# Fitting a nanobody to a bacterial DUF2922 protein

An isoleucine sits among acidic residues in a loop of the target, a bacterial DUF2922 domain-containing protein. That greasy side chain, its charged neighbors and a nearby helix make up the site for a 126-residue nanobody.

Target sequence: MAKKLEMKFENQDGRTVTISLDDPIEPVDVVALNAAMDEIVTQNCFTSSGGDLVSKKEARIVERNVADIEL

Starting nanobody: QVQLQESGGGLVQAGGSLRLSCAASGSTASINVMGWYRQAPGKEREFVAGILRTGSTDYADSVKGRFTISRDNAKNTVYLQMNSLKPEDTAVYYCAVGLLLSRRQRLSTERLYNYWGQGTQVTVSS

Folding the sequences together gives this model.
């Protein structure tokens, strides 16, 4: 099953910006993830329509499950 | 800013052993991969071994069973125990560190490694 690691940030307009990684290693290395997200904010390397990223907000693992229904 | 300090290289007879060490210092919080590459004269740099903070490892086929990678997370130090050394193991050995969050990449993926040591020479005489 395909999983994504979603890293969520707040921009200057107060909107949420999400950066995703496919197939995250589990358990997530929380120390490394926190520091990487802080670096993304500090380096300001992502442009959004609502301005620069101002803070990290949350991270989560998202899994999509599909069950085919026989017709 | 990460600094890597390698040690333990040298000259050894075939069949012998060496232990390499590499200590990482500076802004190390985002580093969760530590590994070793090597480059022989006239050859491209190649992966030797890598280890995650969690202890998961990977090895090049040419060193499996002879080399063992380990790490001390408290000291941010990675080790390479090299046993049963062969003349073809002669190379400059580089410590490298980086970040791996996705299974789409392997520990052997060179672009994971953001910081590289200066290298330490290992010479295996016949």
């Amino acid at each position: 099953m395909a999983k994504k690691l979603e890293m969520k940030f707040e921009n200057q307009d107060g909107r949420t910006v999400t950066i995703s990684l496919d197939d995250p290693i589990e358990p997530v290395d929380v120390v490394a993830l926190n520091a990487a997200m802080d670096e993304i904010v500090t380096q300001n390397c992502f442009t959004s329509s609502g301005g620069d990223l101002v803070s990290k907000k949350e991270a989560r693992i998202v899994e999509r499950n599909v069950a085919d229904i026989e017709l | 800013q990460v600094q890597l300090q390698e040690s333990g290289g040298g000259l050894v007879q075939a069949g012998g052993s060496l232990r390499l060490s590499c200590a990482a210092s500076g802004s190390t919080a985002s580093i969760n991969v530590m590994g070793w590459y090597r480059q022989a004269p006239g050859k491209e740099r190649e992966f030797v071994a890598g280890i995650l903070r969690t202890g998961s490892t990977d090895y090049a086929d040419s060193v499996k069973g002879r080399f063992t990678i380990s790490r001390d997370n408290a000291k941010n130090t990675v080790y390479l125990q090299m046993n049963s050394l062969k003349p073809e193991d002669t190379a400059v050995y580089y410590c490298a560190v980086g970040l791996l969050l996705s299974r789409r990449q392997r520990l052997s993926t060179e672009r994971l490694y953001n910081y590289w040591g200066q290298g330490t020479q290992v010479t295996v005489s016949s």

None of these nanobodies was made or assayed, so every structure and outcome here is computed. Numbering runs sequentially along each chain, without an antibody numbering scheme.

In the starting model, the binder's CDR3 loop runs along target residues L21 to I25, R53 in CDR2 pairs with target D29, and CDR1 reaches the helix at target A32 and A35. Each round edits the best design so far, called the parent. Edits always refer to the binder.

## Round 1: L52->I and R103->D

What happens with L52->I in CDR2 and R103->D in CDR3?

Prediction: The pair is strongly disfavored by the calculation. In the parent, L52 only grazes target I25, while R103 rests against I25 and forms a backbone hydrogen bond with target D23. The variant cannot be placed reliably on the target. An aspartate beside this acidic loop may be repelled, though neither edit is tested alone.

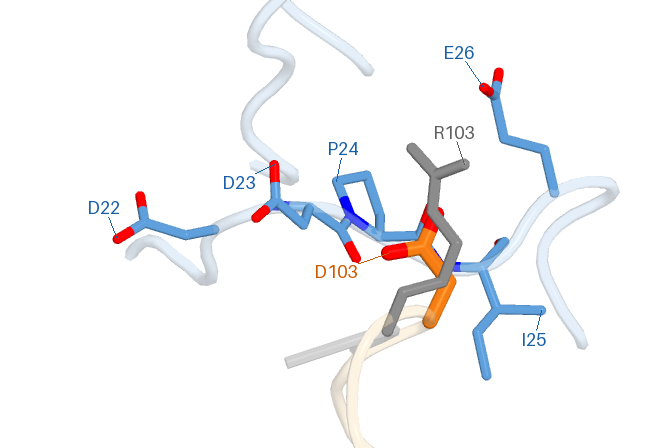
R103->D near target D22 to E26, with the old side chain gray, the new one orange and target residues blue. In every panel, a dashed line is a polar contact in that particular model; the discussion ignores those that don't recur across predictions.

## Round 2: T54->V and Y115->S

How does the design respond to T54->V in CDR2 and Y115->S in CDR3?

Prediction: Predicted binding is stronger. Neither position holds a steady target contact before or after, but binder L52 now settles against target I25. Replacing threonine's hydroxyl with a methyl or removing the tyrosine ring may shift the loops, although the credit cannot be divided. Both edits enter the parent.

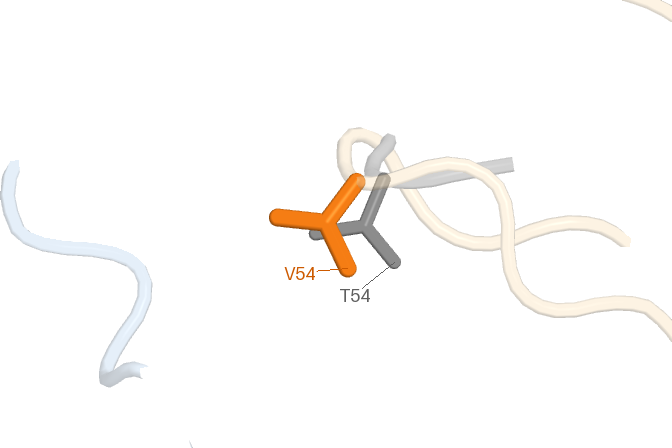
T54->V, with no target residue close enough to draw.

## Round 3: S30->I

Does S30->I, a larger and greasier side chain in CDR1, help or hurt?

Prediction: The variant is predicted to bind far worse. S30 lies against A35 on the target helix, and with isoleucine the model finds no dependable binding arrangement. An alanine surface would ordinarily suit a hydrophobic partner, so perhaps this version of CDR1 cannot position the extra bulk. The parent stays.

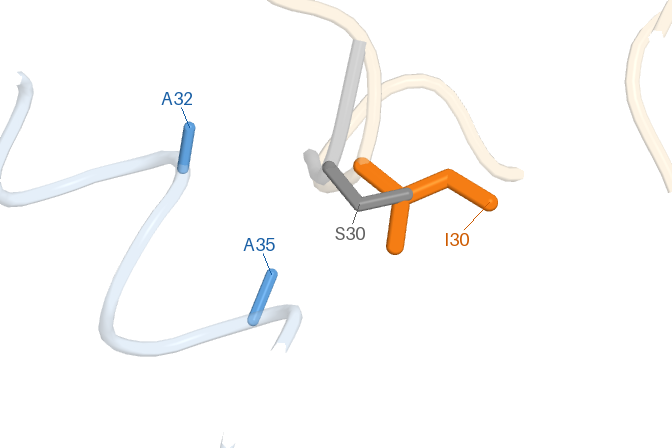
S30->I beside target A32 and A35.

## Round 4: A29->S and L100->V

What follows from A29->S in CDR1 together with L100->V in CDR3?

Prediction: The combination is computed to be highly unfavorable. Binder A29 brushes target V31, A32 and A35, and L100 leans on target I25, but the variant's placement is uncertain. Serine brings a hydroxyl toward a nonpolar patch, and valine has less reach than leucine. Either could be responsible, and neither is kept.

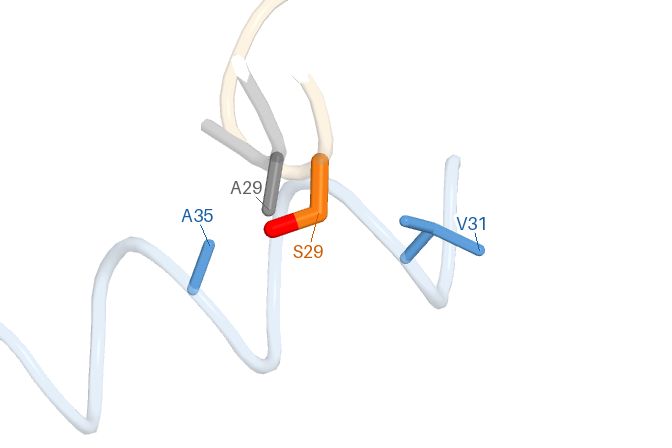
A29->S near target V31 and A35.

## Round 5: S30->I and S102->T

How does S30->I fare alongside S102->T in CDR3?

Prediction: This variant is far inferior by the score. In the parent, S30 touches target A35 and S102 hydrogen-bonds to the backbone of target D22 and D23. No trustworthy complex emerges after the edits. Since S30->I alone already does this, the round says little about threonine.

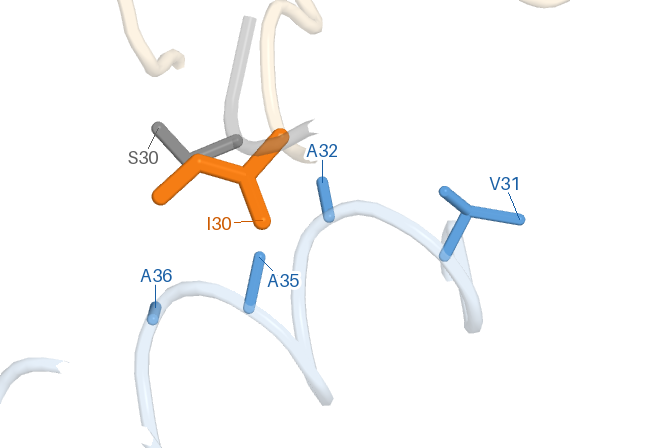
S30->I with target V31, A32, A35 and A36.

## Round 6: I31->V and S56->T

What comes of I31->V in CDR1 and S56->T in CDR2?

Prediction: Predicted binding is about the same. One edit removes a methyl group and the other adds one, both at positions without lasting target contact. Binder N32 loses its hydrogen bond to target D29, with no evident net cost. The parent is retained.

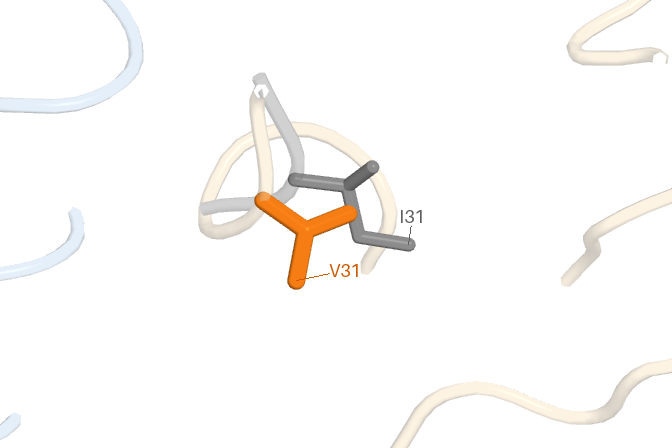
I31->V, with no target residue within drawing range.

## Round 7: S30->I and V33->L

What if S30->I is paired with V33->L, also in CDR1?

Prediction: The pair is favored by the calculation. Where serine reached only target A35, I30 spreads along the helix over A35, A36 and E39, a surface of methyl and methylene groups that suits a hydrocarbon side chain. The hydrogen bond from binder N32 to target D29 disappears.

Position 33 makes no steady target contact as valine or leucine, yet it is the only difference from round 3. L33 may therefore support a loop shape that accommodates I30, though V33->L is never tried alone. Both edits are carried forward.

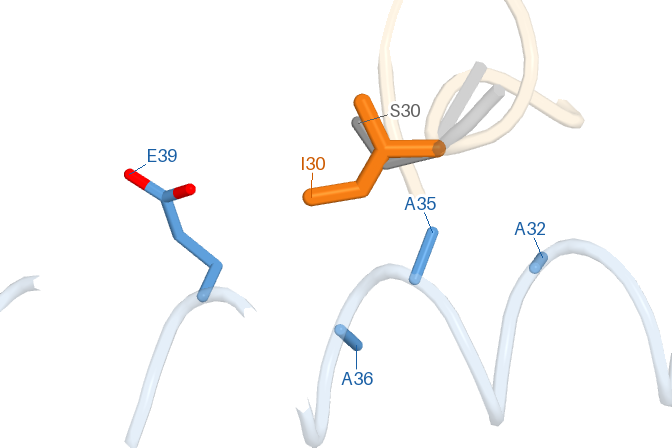
S30->I alongside target A32, A35, A36 and E39.

## Round 8: S102->T

On its own, what does S102->T do to CDR3?

Prediction: Predicted binding is much weaker. The parent's S102 hydrogen-bonds to the backbone of target D22 and D23, whereas the threonine variant has no convincing bound position. Threonine keeps the hydroxyl, so its added methyl probably crowds the site or turns that hydroxyl away. Serine stays.

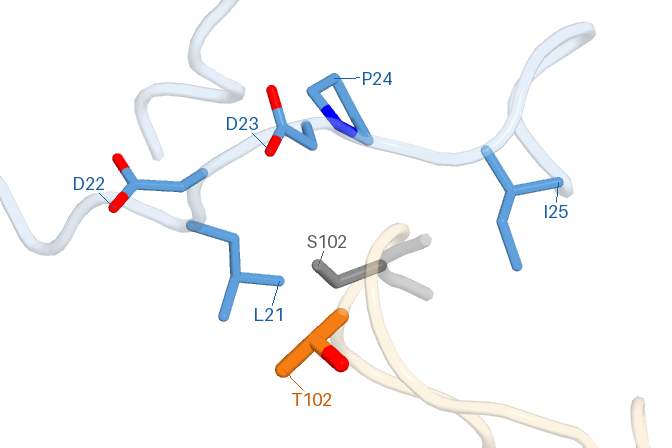
S102->T next to target L21 to I25.

## Round 9: N32->I

What is the effect of N32->I, which swaps an amide for a hydrocarbon in CDR1?

Prediction: The calculation heavily disfavors it. Binder N32 sits against target A32, and the isoleucine variant cannot be docked with any certainty. The earlier hydrogen bond to target D29 is already absent from this parent, so its loss is not the explanation. A branched, nonpolar side chain may simply fit poorly so near that aspartate. The edit is dropped.

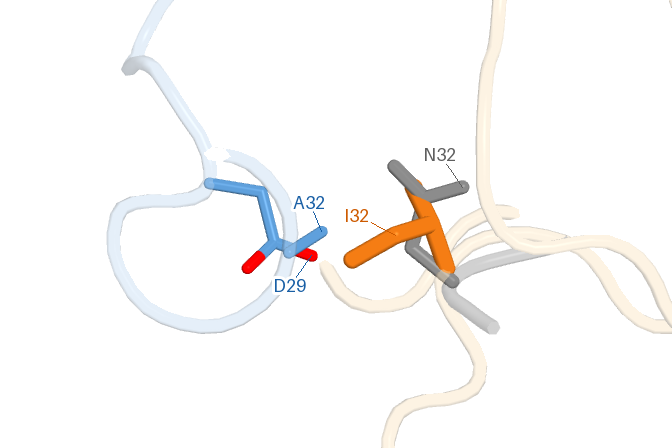
N32->I near target D29 and A32.

## Round 10: L107->F

Does an aromatic ring in CDR3, through L107->F, make a difference?

Prediction: The variant is roughly level with the parent by the score. Neither leucine nor phenylalanine engages the target steadily, which probably explains why the ring matters so little. The parent keeps L107.

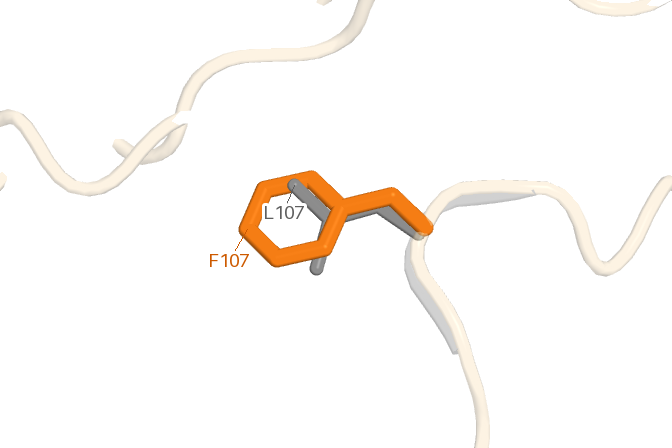
L107->F, with no target residue near enough to show.

## Round 11: L100->H and R103->E

How do L100->H and R103->E, both in CDR3, work out?

Prediction: Together they are computed to be very unfavorable. L100 and R103 both press on target I25, and R103 also bonds backbone to backbone with target D23. The edited binder finds no reliable seat. Histidine is a more polar partner for I25, and glutamate adds negative charge near an acidic loop. This echoes rounds 1 and 4, but none of the three isolates either position. The parent stands.

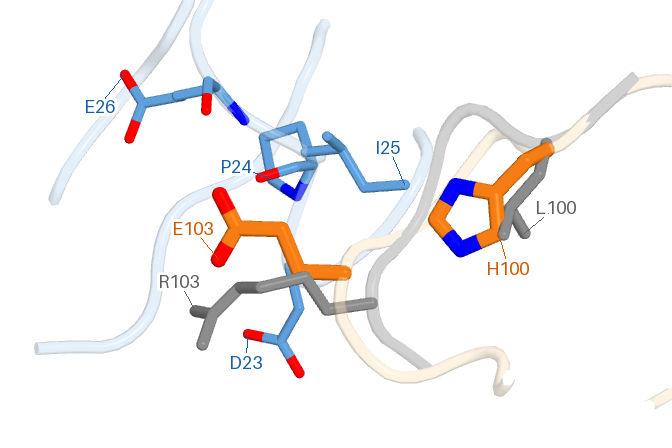
R103->E and L100->H around target D23, P24, I25 and E26.

## Round 12: S102->L

What does the calculation make of S102->L in CDR3?

Prediction: This design is predicted to bind much worse. Leucine has no hydroxyl to reproduce serine's hydrogen bonds to the backbone of target D22 and D23, and the modelled complex becomes unreliable. Taken with round 8, this suggests that both small size and hydrogen bonding matter here. The edit is discarded.

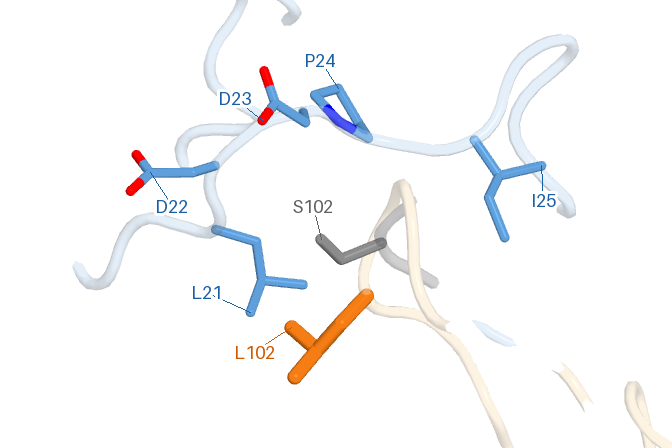
S102->L beside target L21 to I25.

## Round 13: S102->F and R104->L

Where do S102->F and R104->L, two hydrophobic edits in CDR3, leave the design?

Prediction: They leave it far inferior by the score, without a credible bound arrangement. Phenylalanine cannot supply the hydrogen bonds of S102, and leucine lacks the charge that pairs R104 with the target's D22 and D23 patch. The other edits at position 102 suggest that phenylalanine could account for the result, so the share due to R104->L is unknown. Neither is adopted.

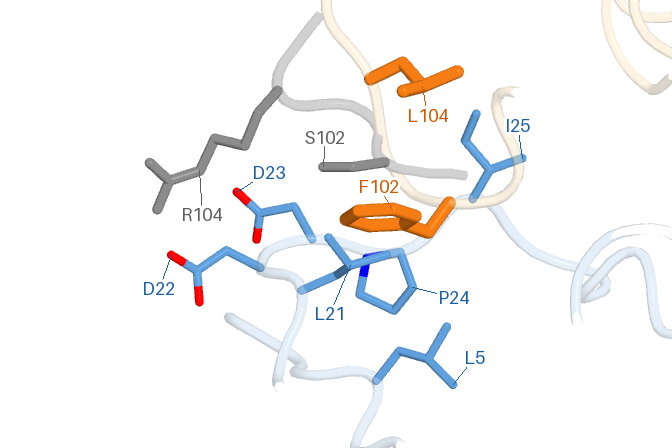
S102->F and R104->L with target L5 and L21 to I25.

## Round 14: A29->P and L101->I

What results from A29->P in CDR1 combined with L101->I in CDR3?

Prediction: Predicted binding is far weaker. In the parent, binder A29 skims the target helix, while L101 nestles against target L21 and shares a backbone hydrogen bond with target I25. The variant's position on the target is unresolved. Proline restricts the backbone and isoleucine moves a branch closer to it, so either might distort its loop. The parent is unchanged.

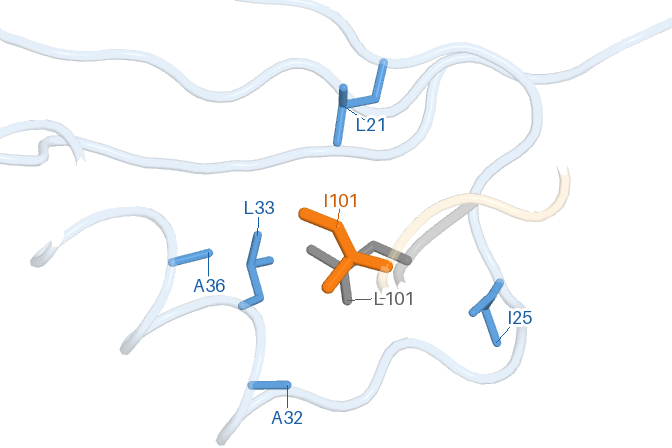
L101->I among target L21, I25, A32, L33 and A36.

## Round 15: I31->V

How does I31->V in CDR1 perform by itself?

Prediction: The edit is favored by the calculation. Neither side chain has a steady contact with the target, so the contacts do not explain the gain. Round 6 shows no net benefit, but there the edit comes with S56->T and the parent lacks I30 and L33. V31 joins the parent.

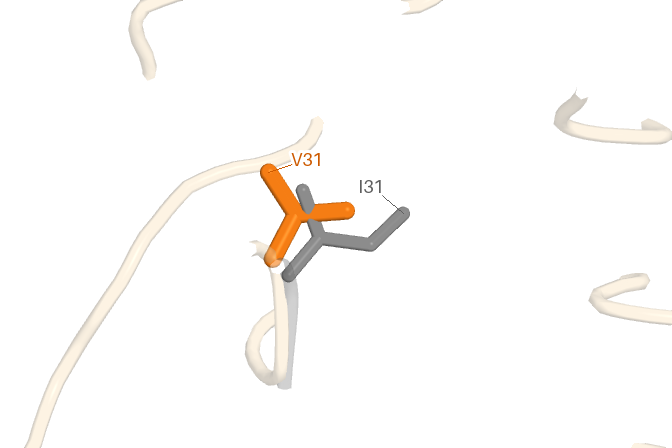
I31->V, with no target residue close enough to appear.

## Round 16: L101->I

What happens when L101->I in CDR3 is the only edit?

Prediction: The variant is predicted to bind far worse. Leucine contacts target L21 while its backbone bonds to target I25, and with isoleucine no dependable complex forms in the model. The two side chains are isomers, so shape is the likely cause: branching next to the backbone may spoil the fit or the hydrogen bond. This edit could also explain round 14 without any harm from proline. L101 remains.

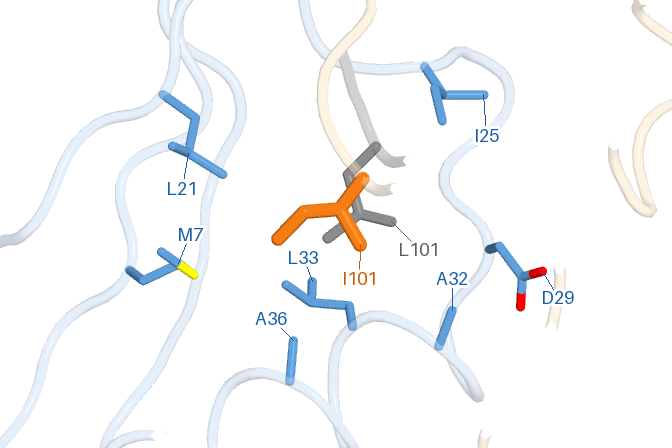
L101->I with target M7, L21, I25, D29, A32, L33 and A36.

## What this target wants

The best design is the one from round 15, carrying S30->I, I31->V, V33->L, T54->V and Y115->S. It is far superior to the start by the score, though its predicted interface is only moderately confident.

Final nanobody: QVQLQESGGGLVQAGGSLRLSCAASGSTAIVNLMGWYRQAPGKEREFVAGILRVGSTDYADSVKGRFTISRDNAKNTVYLQMNSLKPEDTAVYYCAVGLLLSRRQRLSTERLYNSWGQGTQVTVSS

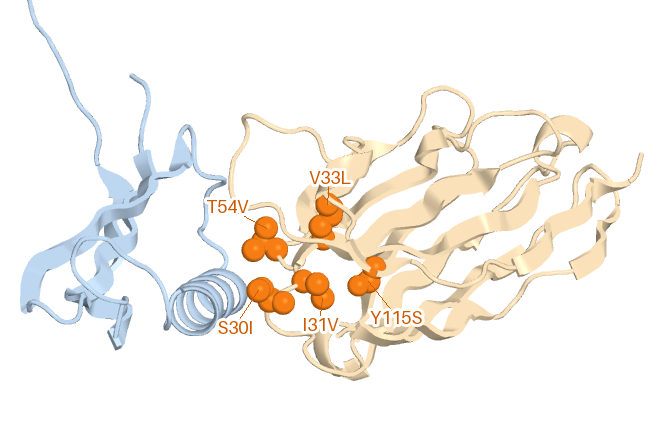
The final complex, with the target pale blue, the binder pale orange and side chains that differ from the start as orange spheres.

The predictions favor preserving CDR3 from L100 to R104. The clearest requirements are leucine at 101, against target L21, and a small hydroxyl-bearing serine at 102, facing the backbone of target D22 and D23. Target I25 is covered by binder L52, L100 and R103 and hydrogen-bonds to the backbone of L101. Positive charge suits the surrounding acids, with R104 pairing with target D22 and R53 with target D29, which V54 also touches in the final model.

On the target helix, the predictions favor hydrophobic I30 when L33 accompanies it, with N32 retained against target A32. Residues without steady contact can matter too, as binder V31 shows.

The edits to avoid are larger side chains at 102, isoleucine at 101 or 32, and I30 without L33. Acidic residues at 103, a shorter or more polar residue at 100 and loss of the charge at 104 also look risky, although that evidence comes only from paired edits.